Changing a minibinder against a Listeria DUF1433 protein

The target is a DUF1433 domain-containing protein from Listeria floridensis, possibly one domain of it: MKNQEKELIQEQKPRIEKFLNYNFNNIKSISLTNTYTNPTGVVHIEGYINDDKKLWIDAAVSGKNGVEVVNVTNYIDDHYVKPQYRYKFKNVTDIETEEKAKKKESSSTTTPKKRTFSSRYLR

The starting design is a 91-residue minibinder: MDNDELLRKVQQKLQEAKRELKKDKDKPVIIELDDNFYVILTKDGGTLIVIKDEGDILVVAKVEYPPKEDFGINITDVAFMAVAFYKEAKK

Computed backbone of the complex, before any changes:
């Protein structure tokens, strides 16, 4: 039970950090403290940011991939959200897809693998 | 639409609605997820409304988040409930 909680937090922490750092400014630290299961059977991971327990966060472990969205207090939403994401946050799966695409582009010294990119785009 | 994509879209709509609710907490925000499939957000939580074709009965579920939430609404919990009821309504 205690090991399962630590294991889940460790597994999901990278996804929680990715969501928060992508969508919000000034995330200096992220502390994940415990889990609970809501009445409908959904497991949640609780924590807080920036060493301030009033800046708490709550991430539902959802779907096949785990955490996609982190619920935050109104204060975090009002003062930390990046302006371009205020009404339309990006979930973890979309962030990961974007990051993989960027890694391929930045690997310009290696062999290009895109079959369609041959001649049309090099002009 | 697969279940993960549906959940993400519902969460997105609920985030937008939560911001509208902040502007006037006494005015409910109504979100249409699909034809005949609605969520109503209030300061006390989310209410799920499912309207069957032919105008038959609706199913109402209310999700209330624990008081430690500033806003009183956990959009993730409301999204899970909405997707679960949507899938049941489709049979």

The target site spans strands bearing Y36, V42, W56 and N71, a helical stretch with N74, D77 and D78, and a loop containing Y87 and F89. Every structure and every effect on binding described here is computed rather than measured. Each trial changes the best design so far, called the template. The first template is the starting design, which has no reliably predicted binding mode.

Trial 1 makes Q15->L, E16->V and E20->L in the binder's first helix, and predicted affinity increases greatly. A defined complex appears, with L15 against target F89, and V16 and L20 against target Y87. Replacing polar side chains with hydrophobic ones probably gives the helix a face suited to these aromatic rings, though the individual contributions are unknown. This design becomes the template.

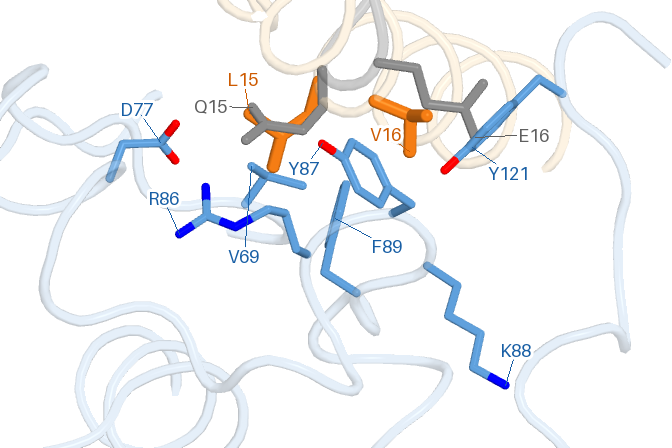
Q15->L and E16->V with target Y87 and F89, showing old side chains in gray, new ones in orange and target residues in blue. Throughout, dashed lines are the polar contacts of just the one model drawn; the text goes by what most predictions agree on, which may be fewer bonds.

Trial 2 combines Q11->F in the first helix with K68->E in a loop, and ranks far worse. Q11 had hydrogen-bonded to target S62 and touched V69, while K68 lay against target W56. Now no dependable complex is predicted. Phenylalanine cannot make that hydrogen bond, and glutamate may be repelled by target E46 and D58, so either change could be responsible. The template stays.

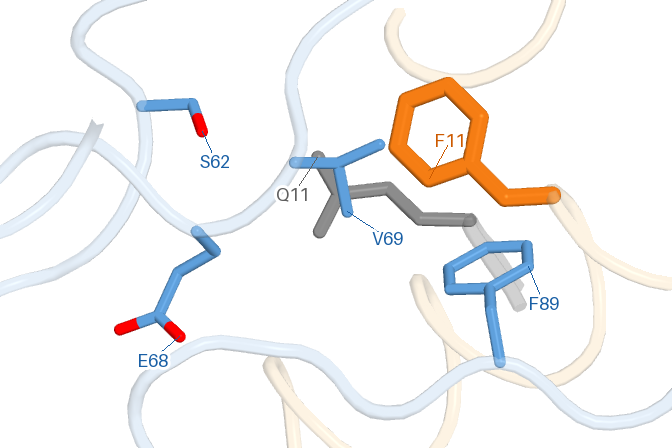
Q11->F with target S62, E68 and V69.

Trial 3, Q12->K with F71->Y, scores level with the template. In the first helix, K12 gives up a hydrogen bond to the backbone of target F89 but reaches N91 and forms a salt bridge with D94. In the loop, Y71 loses the phenylalanine's packing against target W56, D58, N71 and V72. A gain may offset a loss, and neither change is kept.

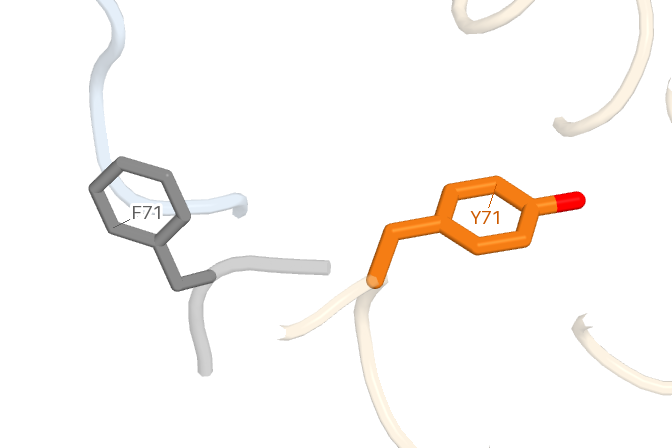
F71->Y, with the old binder laid onto the new pose and no target residue close enough to draw.

With R8->D, K68->G and F80->L, trial 4 is a poorer predicted binder. R8, in the first helix, had rested against target E68, N91 and T93. Aspartate hydrogen-bonds to N91 but puts a negative charge beside E68. G68 has no side chain to cover target W56, while L80, in the second helix, still meets target V42. Repulsion and lost packing are plausible causes, and the changes are dropped.

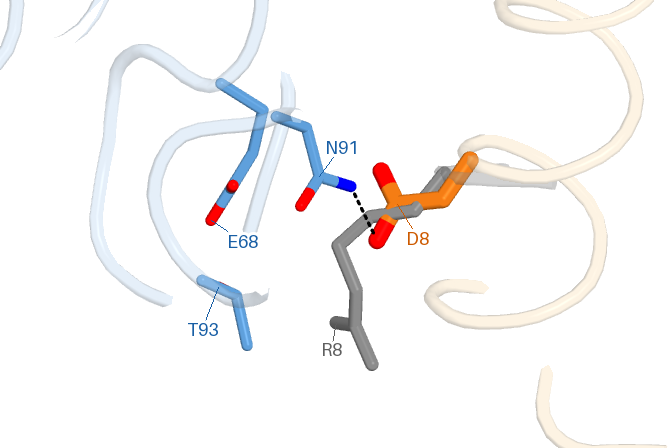
R8->D with target E68, N91 and T93.

Trial 5 introduces D2->N, K13->P and D70->Q, and scores far below the template, with no convincing placement on the target. D2 had only grazed target K64, and K13 had no lasting contact. Loop residue D70 had bonded to target N74 through its backbone, which glutamine could also do. Proline disrupting the first helix is a likely but unproven cause. The template stands.

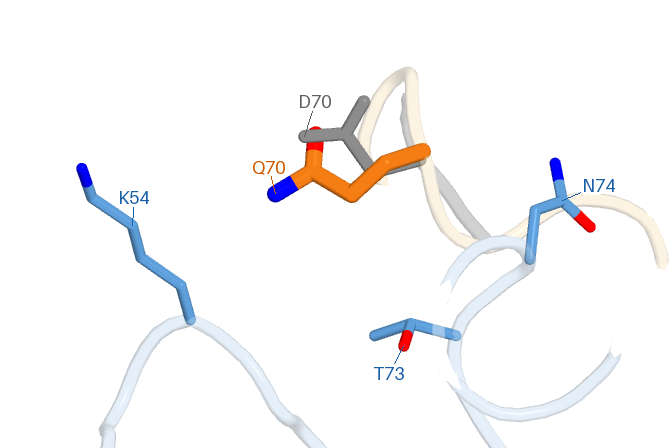
D70->Q with target T73 and N74.

Trial 6 pairs Q12->K with K22->R, both in the first helix, and ranks better. K12 again trades its hydrogen bond to the target F89 backbone for a salt bridge with D94. K22 had hydrogen-bonded to target N74 and paired with D77 and D78, whereas R22 lies against N74 and pairs with D78. Both positive side chains suit their acidic neighbors, but the gain cannot be assigned to either alone. Both are carried forward.

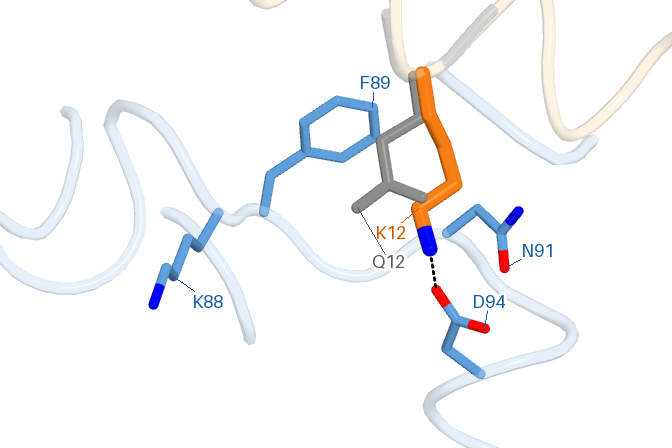
Q12->K with target F89, N91 and D94.

In trial 7, F71->Y and F80->V leave predicted affinity essentially unchanged. Y71 keeps contact with target W56 and V72 but loses D58 and N71. The smaller V80 holds target V42 and lets go of S62. These positions seem to tolerate some variation in shape, and the template is retained.

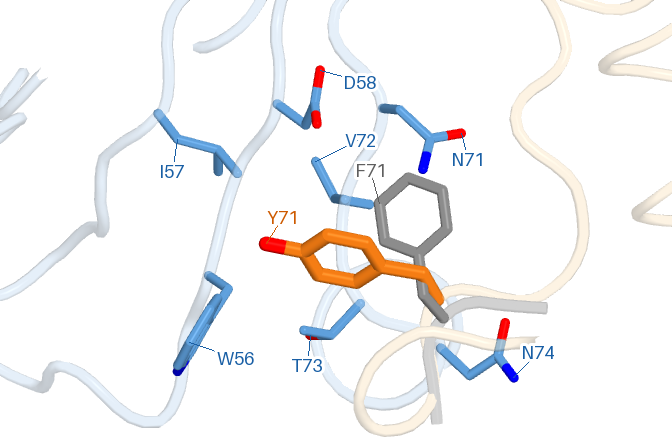
F71->Y with target W56, D58, N71 and V72.

Trial 8 makes D4->E, R22->E and E69->A, and predicted affinity decreases sharply. E4, early in the first helix, preserves the contacts with target G63 and K64, while loop residue A69 no longer reaches target W56. E22 replaces the salt bridge to target D78 with a negative charge facing D77 and D78. That repulsion is the likeliest cause, and all three changes are discarded.

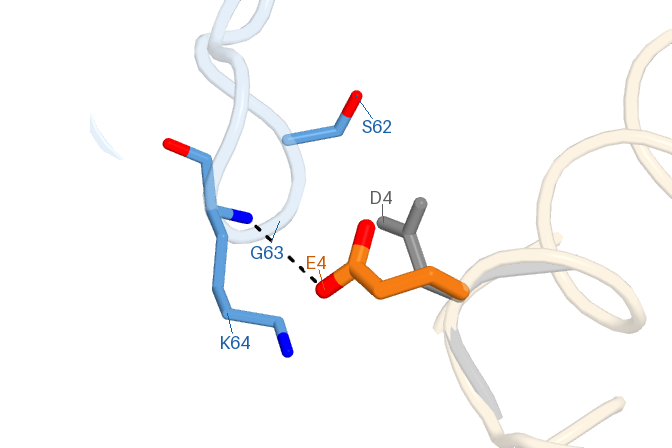
D4->E with target G63 and K64.

Trial 9 makes the single change R19->H in the first helix and scores above the template. R19 had extensive contacts, including a salt bridge with target D77, but sat near the like charge of target R86. The smaller, largely neutral histidine hydrogen-bonds to D77 and rests against D77 and R86. The binder shifts, and its K18 gains hydrogen bonds to target N71 and the V72 backbone. Relief of repulsion and the new seating may outweigh the lost contacts. H19 joins the template.

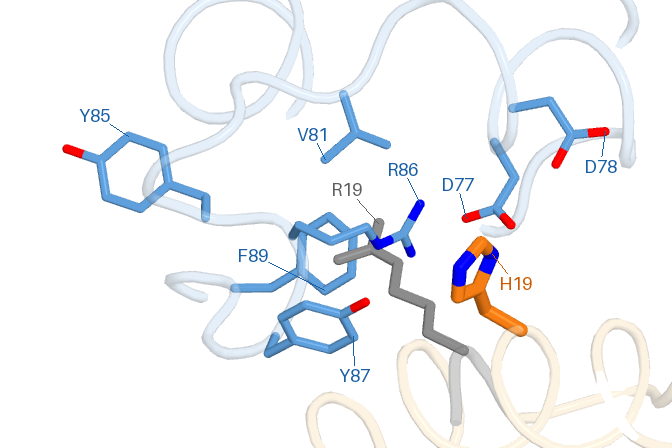
R19->H with target D77, R86 and Y87.

Trial 10, with F71->I, I75->V and D77->E, is a better predicted binder. I71 keeps target W56 and N71, and exchanges D58 for V72 and T73. In the second helix, V75 largely withdraws from target N71. The longer binder E77 retains the hydrogen bond to target N38, adds one to H44, and packs against N38 and V42. Branched packing and longer polar reach may both help. The three changes are kept together.

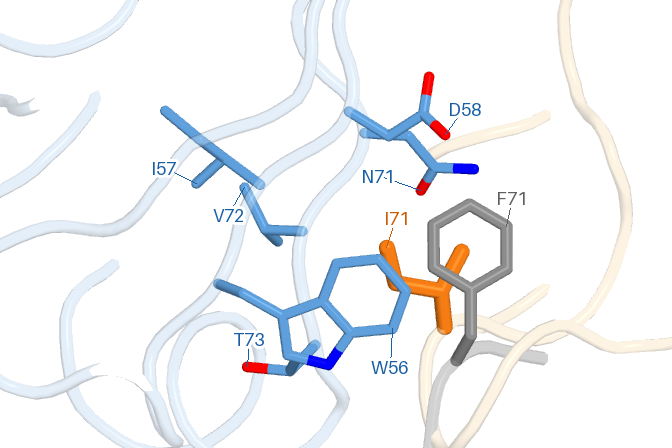
F71->I with target W56, N71, V72 and T73.

Trial 11 brings K12->N, R22->K and E77->D, and ranks far worse. N12 hydrogen-bonds to target N91 but loses the D94 salt bridge and the packing along F89, K90 and N91. K22 keeps its salt bridges but leaves target N74. Binder D77 keeps its hydrogen bonds but no longer packs against target N38 and V42. Each replacement is smaller, suggesting that side-chain reach matters as well as polarity. None is adopted.

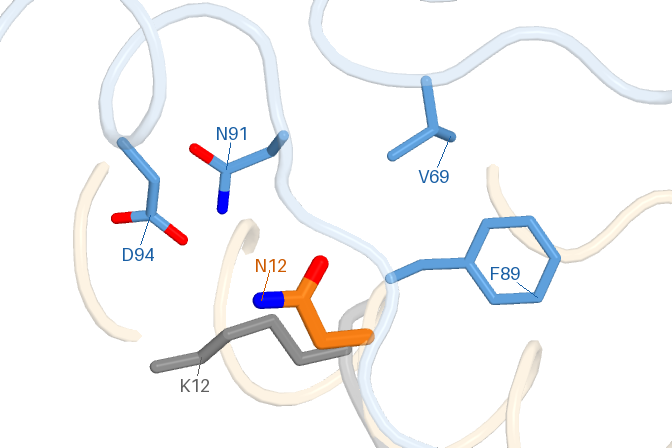
K12->N with target F89, N91 and D94, the old binder laid onto the new pose.

Trial 12 changes a binder loop with N36->D and ranks about the same. Neither side chain makes a persistent contact with the target, which probably explains why the added charge matters little. The template keeps N36.

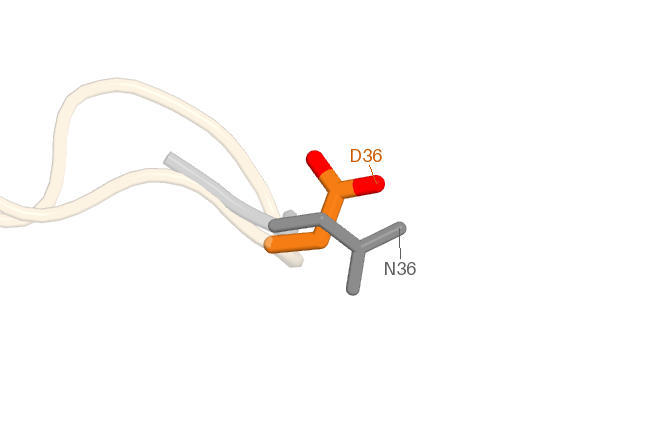
N36->D, with no target residue close enough to draw.

For trial 13, K18->F, K23->S and F80->D, predicted affinity decreases steeply, and the binder has no trustworthy position. Phenylalanine cannot supply K18's hydrogen bonds to target N71 and V72. Serine, at the far end of the first helix's contact face, cannot replace K23's salt bridge with target D78. Aspartate puts a charge where F80 covered target V42. Any of these could contribute, and the template is unchanged.

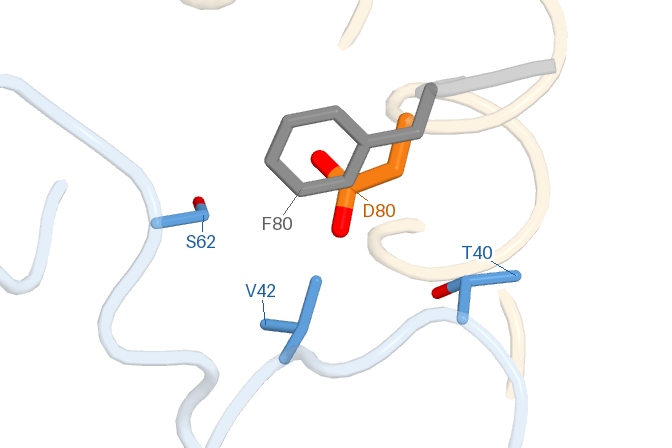
F80->D with target V42 and S62.

Trial 14 combines R8->H, R22->K and E69->L, and scores far below the template. H8 keeps the arginine's neighbors and adds a hydrogen bond to target N91, while L69 lies closer against target W56. K22 retains its salt bridges but loses the hydrogen bond to target N74. Elsewhere, binder D4, L7 and L15 each lose contact with part of the site. The local differences hardly explain so large a fall, although R22->K also appeared in trial 11. The changes are set aside.

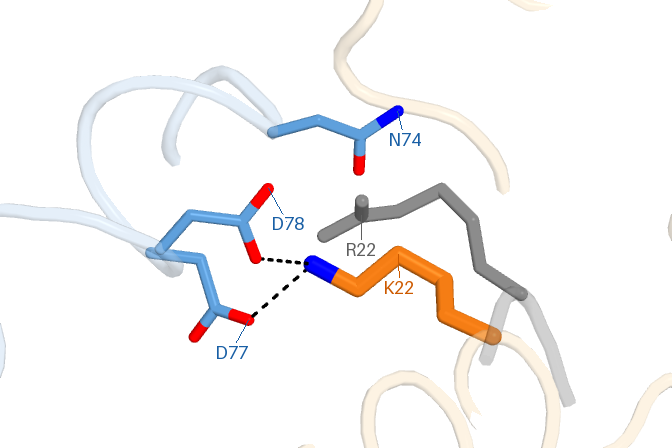
R22->K with target N74, D77 and D78.

Trial 15 makes V50->T in the binder's third strand, with no appreciable change in predicted affinity. The two side chains are similar in shape, and neither engages the target. V50 stays.

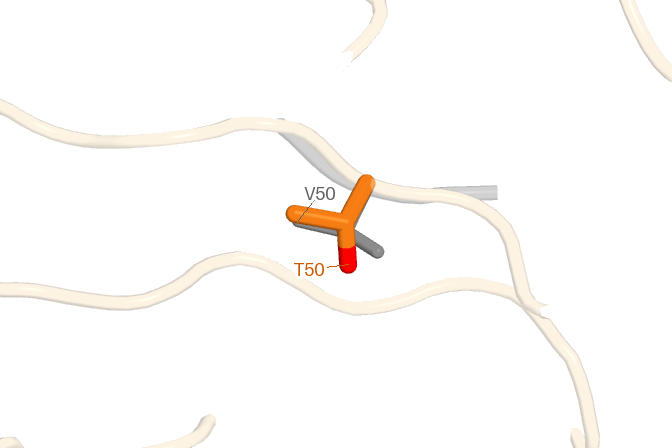
V50->T, with no target residue close enough to draw.

Trial 16, with D4->E, Q11->M and K12->Q, scores on a par with the template. E4 keeps the hydrogen bond to the target K64 backbone. M11 replaces the hydrogen bond to target S62 with packing against S62 and E68, and still touches V69. Q12 hydrogen-bonds to target N91 and the F89 backbone, while binder K9 takes over the D94 salt bridge. These exchanges appear to balance, and the template remains.

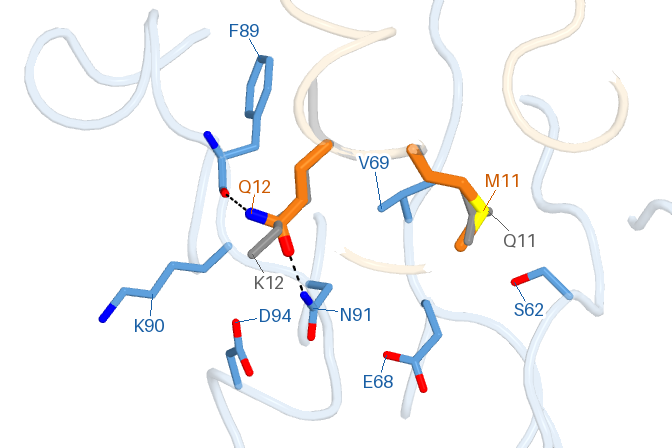
K12->Q and Q11->M with target S62, V69, F89, N91 and D94.

Trial 17 makes F80->L alone and ranks about equally. Leucine only brushes target V42 and loses S62, while binder E77 gains contact with target T40. The aromatic ring seems dispensable, which suggests that the other changes caused the decline in trial 4. F80 is retained.

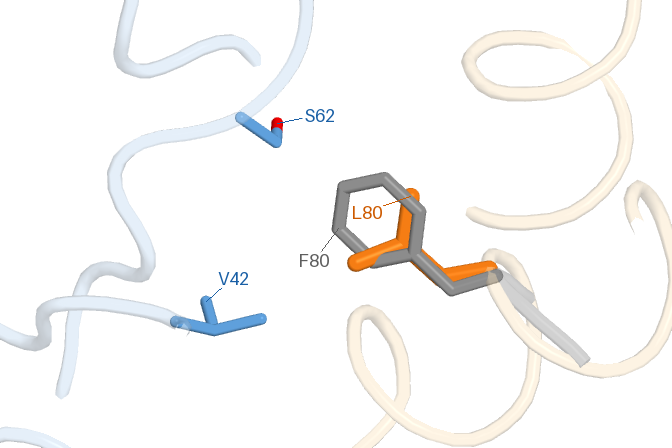
F80->L with target V42 and S62.

The best design comes from trial 10. It carries Q12->K, Q15->L, E16->V, R19->H, E20->L, K22->R, F71->I, I75->V and D77->E, ranks far better than the start, and has a confidently predicted interface. Its sequence is: MDNDELLRKVQKKLLVAKHLLRKDKDKPVIIELDDNFYVILTKDGGTLIVIKDEGDILVVAKVEYPPKEDIGINVTEVAFMAVAFYKEAKK

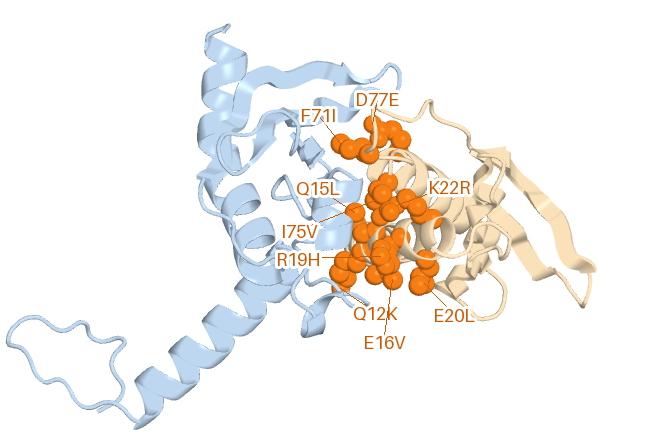
The whole final complex, with the target pale blue, the binder pale orange and side chains that differ from the start as orange spheres.

The predictions favor a first helix with a hydrophobic face, L15, V16 and L20, over target Y87 and F89. Around that face they favor positive side chains near target acids: R8 by E68, K12 by D94, and R22 and K23 by D77 and D78. Glutamine can serve at 12, at least in combination with other changes. Histidine is preferred to arginine at 19, beside target R86, and K18 supplies hydrogen bonds to target N71 and V72.

In the binder's loop, the favored arrangement has K68 against target W56 and paired with E46 and D58, a hydrophobic I71 beside W56 and V72, and backbone hydrogen bonds from positions 70 and 73 to target N74 and N71. In the second helix, it has a glutamate at 77 reaching target N38 and H44, and a hydrophobic residue at 80 near target V42.

The predictions argue against acids at binder positions 8, 22, 68 and 80, proline within the first helix, phenylalanine at 11 or 18, and smaller replacements such as N12, K22 and D77. Each of these appeared only alongside other changes, so their individual costs remain uncertain.